The target was an Immunity protein 30 domain-containing protein from Bacillaceae.

Target sequence: MMKDQLESYILSGQYSEAKEIFENTEYQIFYDNLLDITFNNQNISNYTFVVYLLLEENHERLHDLAYILLSQPLCHMEGAYASSVFHARTAVKLNGFKEVRYMENILFLNTIPDCVVSDEEAKDISEKILSIDPNHEIALDILKG

Starting minibinder sequence: MLEEKAEKIVEKYSKLIKENPEKVEELFEEFKKEMFELYGISPDDEEMQYIFENIKAGVKWLALFYGDFDRVEKLLDLAAFILAEKVR

All structures and binding outcomes given here are computed predictions, with no experimental measurement behind them.

In the first trial, introducing F81K into the starting design improved predicted binding. On binder helix 4, Phe81 had rested against target Gln42, whereas Lys81 hydrogen-bonded to the backbone of target Phe39. A flexible hydrogen-bond donor probably suited this polar spot better than an aromatic ring. The variant became the template.

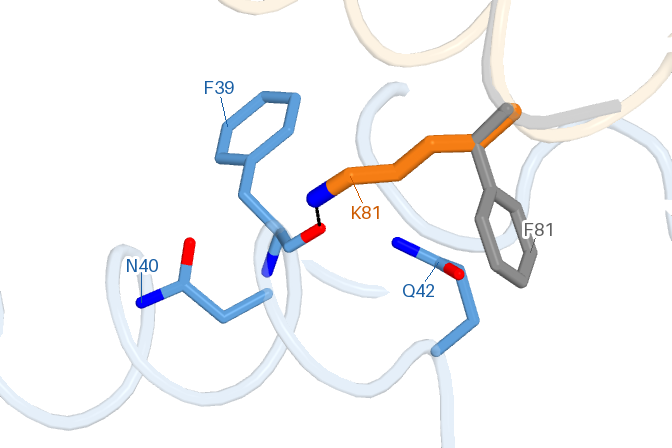
F81K near target Phe39, Asn40 and Gln42, with the old side chain in gray, the new one in orange and target residues in blue. Only one of the repeated predictions is pictured each time, with dashes for its possible hydrogen bonds; only those that persist from model to model count as bonds in the text.

The A57V/R71T/L78I variant was predicted to bind far less strongly than the template. In the template, Ala57 on helix 3 met target Ile112, while on helix 4 Arg71 met target Leu35, Phe39 and Gln72, and Leu78 met target Gln42 and Pro73. The variant could not be placed reliably on the target. All the new residues were β-branched and may have strained the helices, but none could be blamed individually.

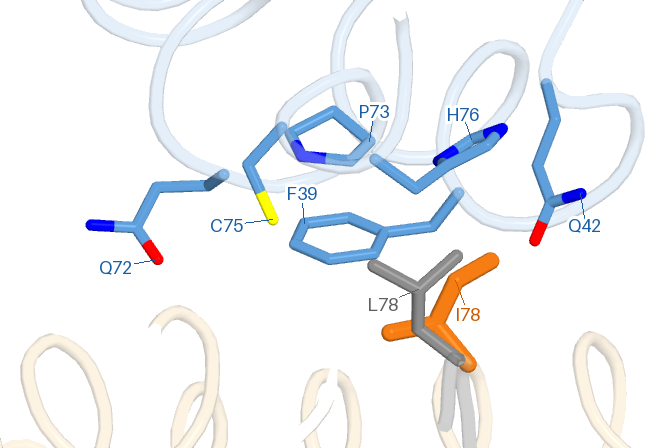
L78I with target Phe39, Gln42, Gln72, Pro73, Cys75 and His76.

E53F/A57N/L75A performed like the template in the prediction and was not kept. Binder Phe53 lay against target Pro113, which the glutamate had only grazed, and binder Asn57 reached target Phe108 as well as Ile112. Binder Ala75, however, gave up most of the leucine's packing against target Phe39 and Gln72. Gains on helix 3 may have offset losses on helix 4.

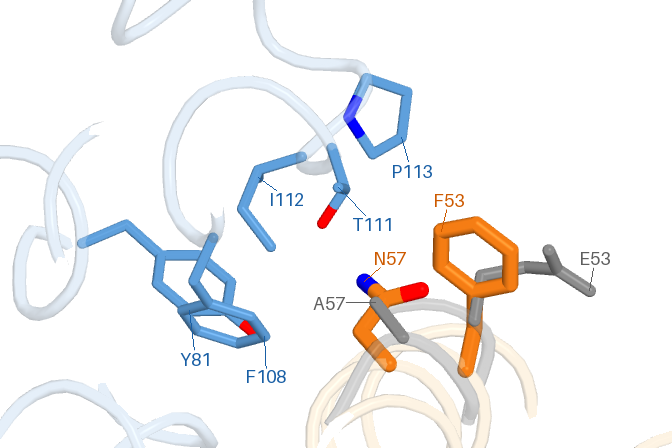
A57N and E53F with target Tyr81, Phe108, Ile112 and Pro113.

N54K was a predicted gain for binding. Like the asparagine, Lys54 on binder helix 3 packed against target Tyr81 and Pro113 and shared a backbone hydrogen bond with that tyrosine. It also formed a salt bridge with target Asp114, suggesting that its length and positive charge suited this acidic loop. The replacement was carried forward.

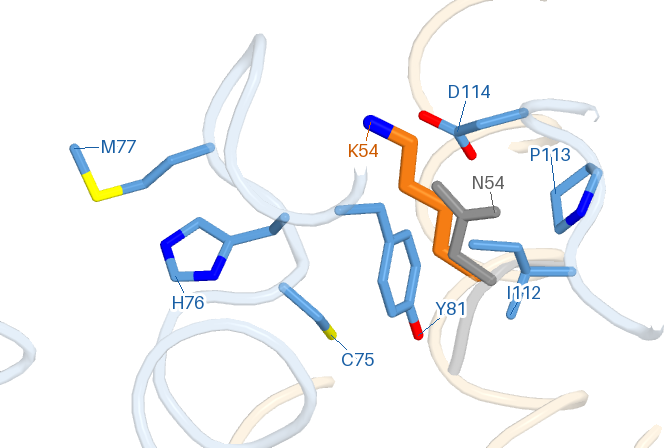
N54K with target Cys75, Tyr81, Pro113 and Asp114.

Introducing F65L/Y66L/L75V weakened predicted binding, and the template was retained. Binder Leu65 kept target Ile138 but lost the phenylalanine's contacts with target Glu104 and His136. Binder Leu66 made no lasting contact, whereas the tyrosine had lain against target Arg101 and hydrogen-bonded to Glu104. Binder Val75 met target Phe39 but no longer Gln72. The smaller side chains may together have thinned the interface.

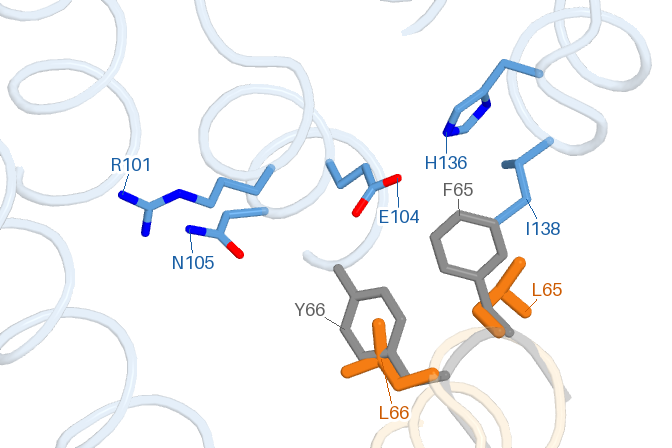
F65L and Y66L with target Arg101, Glu104, His136 and Ile138.

The L62M/R71M/D77G variant was predicted to bind more strongly and became the template. Binder Met62 settled against target Gln72, which the leucine had only brushed. Binder Met71 retained packing with target Phe39 and Gln72, but not the arginine's Leu35 contact or hydrogen bond to Gln72. Binder position 77 had no persistent target contact before or after. Nearby, binder Lys54 gained a hydrogen bond to the backbone of target Cys75, and binder Ala57 reached target Phe108. The flexible methionines may have allowed a closer fit, although no replacement was tested alone.

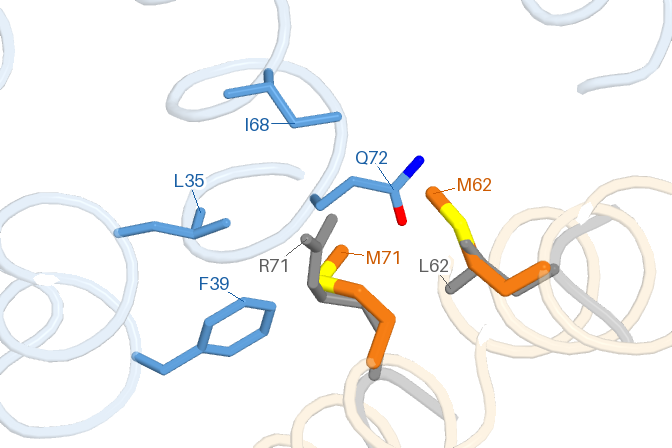
R71M and L62M with target Leu35, Phe39, Ile68 and Gln72.

A57N/M71Q/L78F underperformed the template in the prediction and was dropped. Binder Asn57 and Gln71 hydrogen-bonded to target Tyr81 and Gln72, respectively, and binder Phe78 added a contact with target His76. However, Gln71 lacked the methionine's packing against Gln72, binder Tyr50 left target Pro113 and Asp114, and binder Trp61 left target Glu104. The larger residues at 57 and 78 may have shifted helix 3.

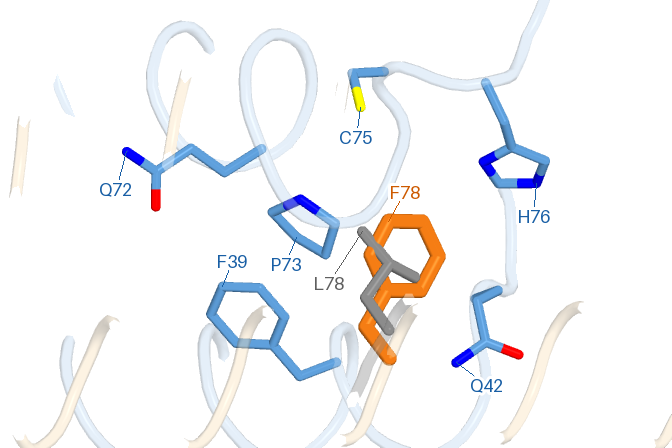
L78F with target Phe39, Gln42, Pro73 and His76.

F65Y made essentially no difference to predicted binding and was not adopted. Binder Tyr65 preserved the phenylalanine's contact with target Ile138, reached Glu137 and hydrogen-bonded to Asp141. Such a bond at the rim of the interface may do little more than replace one to water.

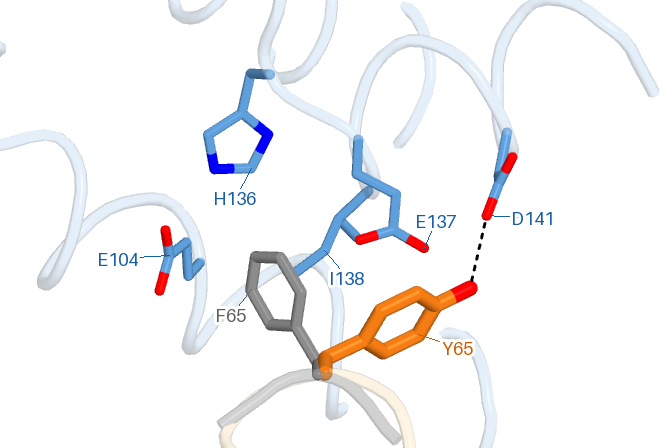
F65Y with target Glu137, Ile138 and Asp141.

When K54T was introduced, predicted binding fell sharply, so the lysine stayed. Binder Thr54 still touched target Cys75 and Tyr81, but lost the hydrogen bonds to them and the contact with target Pro113. A short, uncharged side chain probably could not span these target segments or complement nearby Asp114.

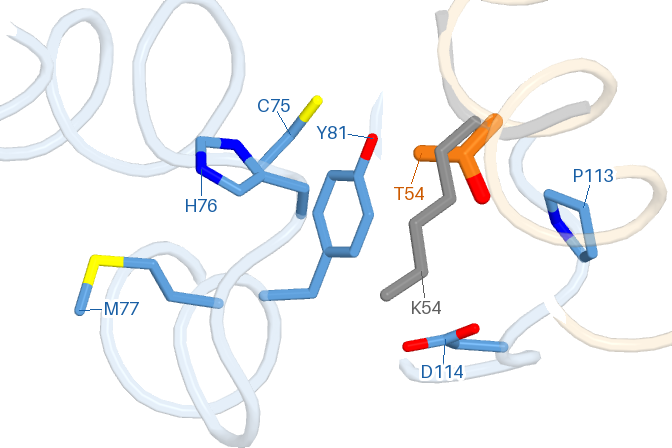
K54T with target Cys75, Tyr81, Pro113 and Asp114.

The I55K variant was predicted to bind less strongly than the template and was set aside. Ile55 on binder helix 3 had made only marginal contact with target Cys75. The lysine packed against that cysteine and hydrogen-bonded to target His76 and the Gln72 backbone. These added contacts did not explain the loss; partial burial of a charge was one possible cause.

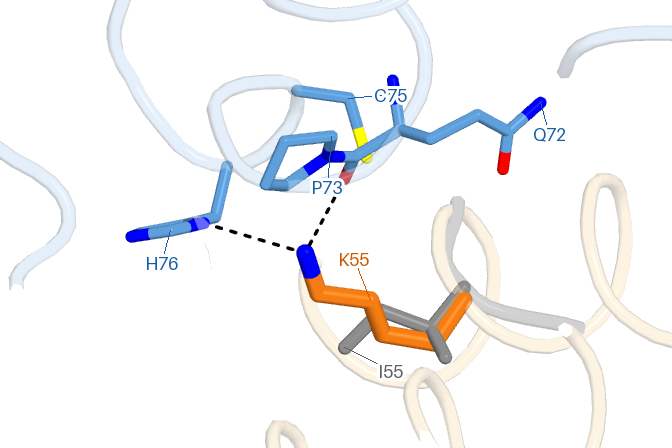
I55K with target Gln72, Pro73, Cys75 and His76.

Y50E was computed to perform like the template, which remained unchanged. Binder Tyr50 had lain against target Pro113 and hydrogen-bonded to Asp114, whereas the glutamate formed no stable contact. The hydrogen bond from binder Lys54 to target Cys75 also disappeared, so none of these interactions appeared essential.

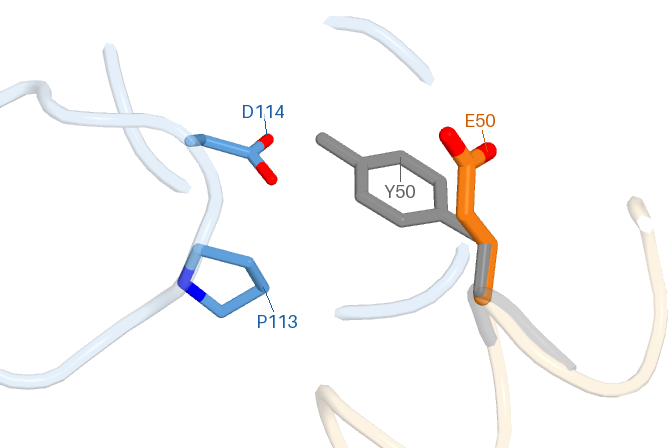
Y50E with target Pro113 and Asp114.

K54M was a large predicted loss for binding and was discarded. No reliable bound arrangement emerged, so new contacts could not be assigned. Methionine approaches lysine in length but lacks its charged amino group, suggesting that reach alone was insufficient at binder position 54.

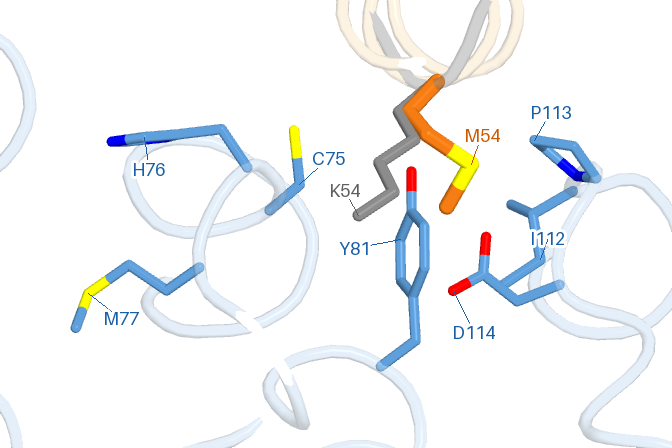
K54M laid onto the template's pose, with target Cys75, Tyr81, Pro113 and Asp114.

Introducing F65K left predicted binding essentially unchanged, and the phenylalanine was kept. Binder Lys65 still met target Ile138, presumably through its aliphatic stem, so an aromatic ring seemed unnecessary there.

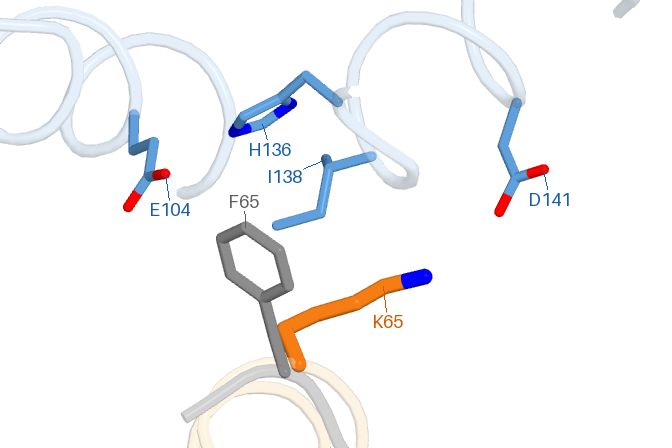
F65K with target Glu104, His136, Ile138 and Asp141.

The K54L variant was predicted to bind far less strongly and was not retained. Binder Leu54 preserved packing against target Cys75, Tyr81 and Pro113 but none of the lysine's hydrogen bonds, and binder Ala57 lost target Phe108 and Ile112. Together with the threonine and methionine results, this suggested that the site preferred a long side chain with a polar, positively charged tip.

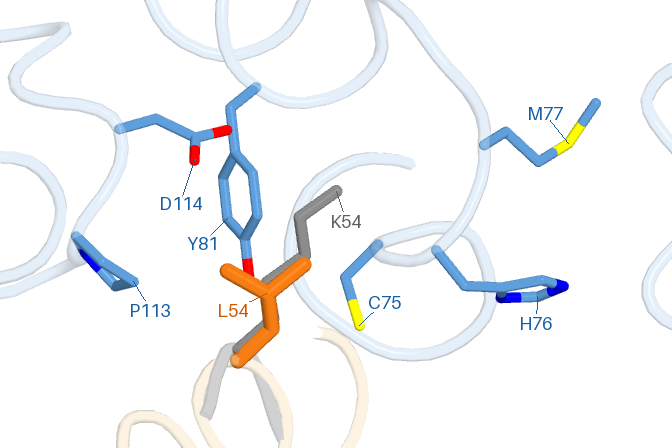
K54L with target Cys75, Tyr81, Pro113 and Asp114.

A57L/W61D/M71I fell far below the template in predicted binding and was dropped. Trp61 on binder helix 3 had covered target Glu104, Leu107, Phe108, Thr111 and Ile138, of which the aspartate reached only Phe108. Binder Leu57 traded target Phe108 for Pro113, and binder Ile71 lost target Gln72. Placing a small acid on a largely hydrophobic patch was a plausible cause, although it was not isolated.

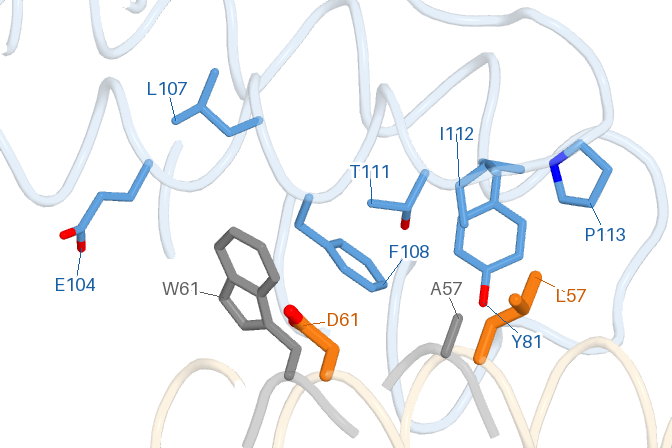
A57L and W61D with target Glu104, Leu107, Phe108, Thr111 and Ile112.

Y50M/K74H/I82A was a large loss in predicted binding and was not carried forward. The binder adopted a different pose, with its His74 against target Cys75, whereas Lys74 had formed a salt bridge with target Asp36 and packed against Phe39. Binder Met50 lost target Pro113 and Asp114, and binder Ala82 lost target His76. Since Tyr50 had been replaceable alone, the helix 4 replacements were the likelier cause.

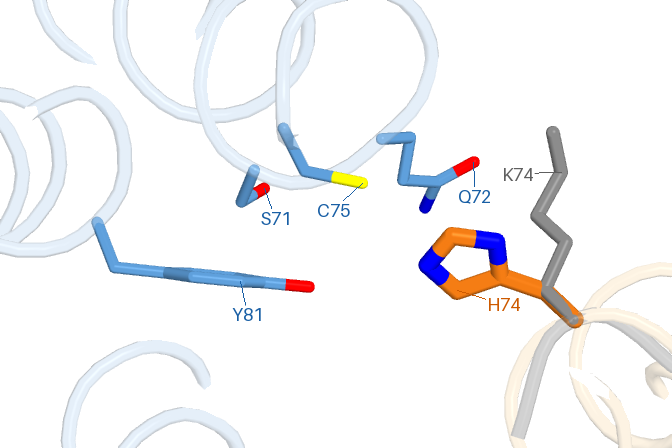
K74H, with the earlier binder laid onto the new pose, beside target Ser71, Gln72, Cys75 and Tyr81.

With Y66Q, predicted binding stayed essentially the same, and the template was kept. Binder Gln66 only grazed target Glu104, giving up the tyrosine's hydrogen bond to it and its packing against target Arg101. These polar contacts apparently contributed little.

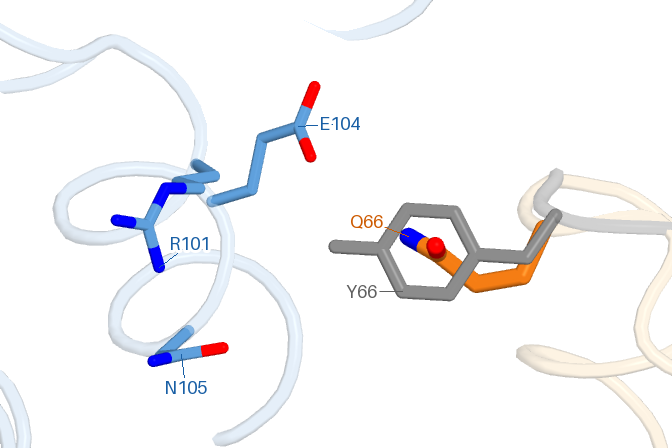
Y66Q with target Arg101, Glu104 and Asn105.

The best design carried N54K/L62M/R71M/D77G/F81K. It had a confidently modelled interface and was predicted to bind far better than the starting design.

Final sequence: MLEEKAEKIVEKYSKLIKENPEKVEELFEEFKKEMFELYGISPDDEEMQYIFEKIKAGVKWMALFYGDFDMVEKLLGLAAKILAEKVR

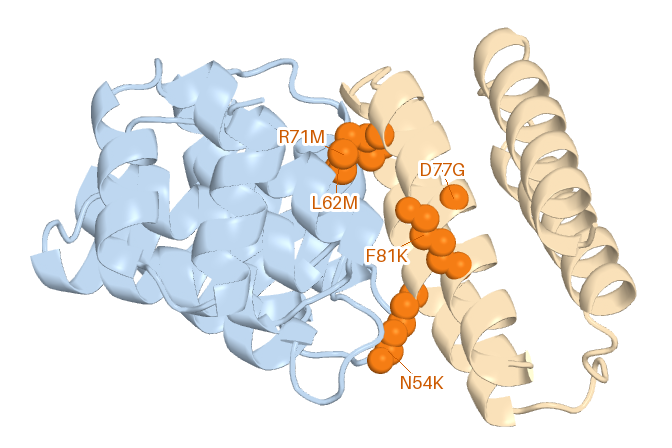
The final complex, with the target in pale blue, the binder in pale orange and side chains that differ from the start as orange spheres.

Overall, the predictions favored a binder engaging this target through helices 3 and 4. The clearest preference was for lysine at binder position 54, between target Cys75, Tyr81 and the Pro113–Asp114 loop; asparagine was less favorable, and threonine, methionine and leucine were far worse. Binder position 81 favored lysine, able to hydrogen-bond near target Phe39 and Asn40, over phenylalanine.

On evidence from combined replacements only, the predictions also favored a large aromatic residue at binder position 61 over target Leu107, Phe108 and Ile138, a small one at 57, and methionines at 62 and 71 around target Gln72. The same kind of evidence supported keeping binder Leu78 against target Phe39 and Pro73, Ile82 against target His76, and Lys74 paired with target Asp36. Binder positions 50, 65 and 66 tolerated the single replacements tried, without predicted gain. The predictions argued against lysine at binder position 55 and, less certainly, against an acid at 61 or β-branched residues at 57, 71 and 78.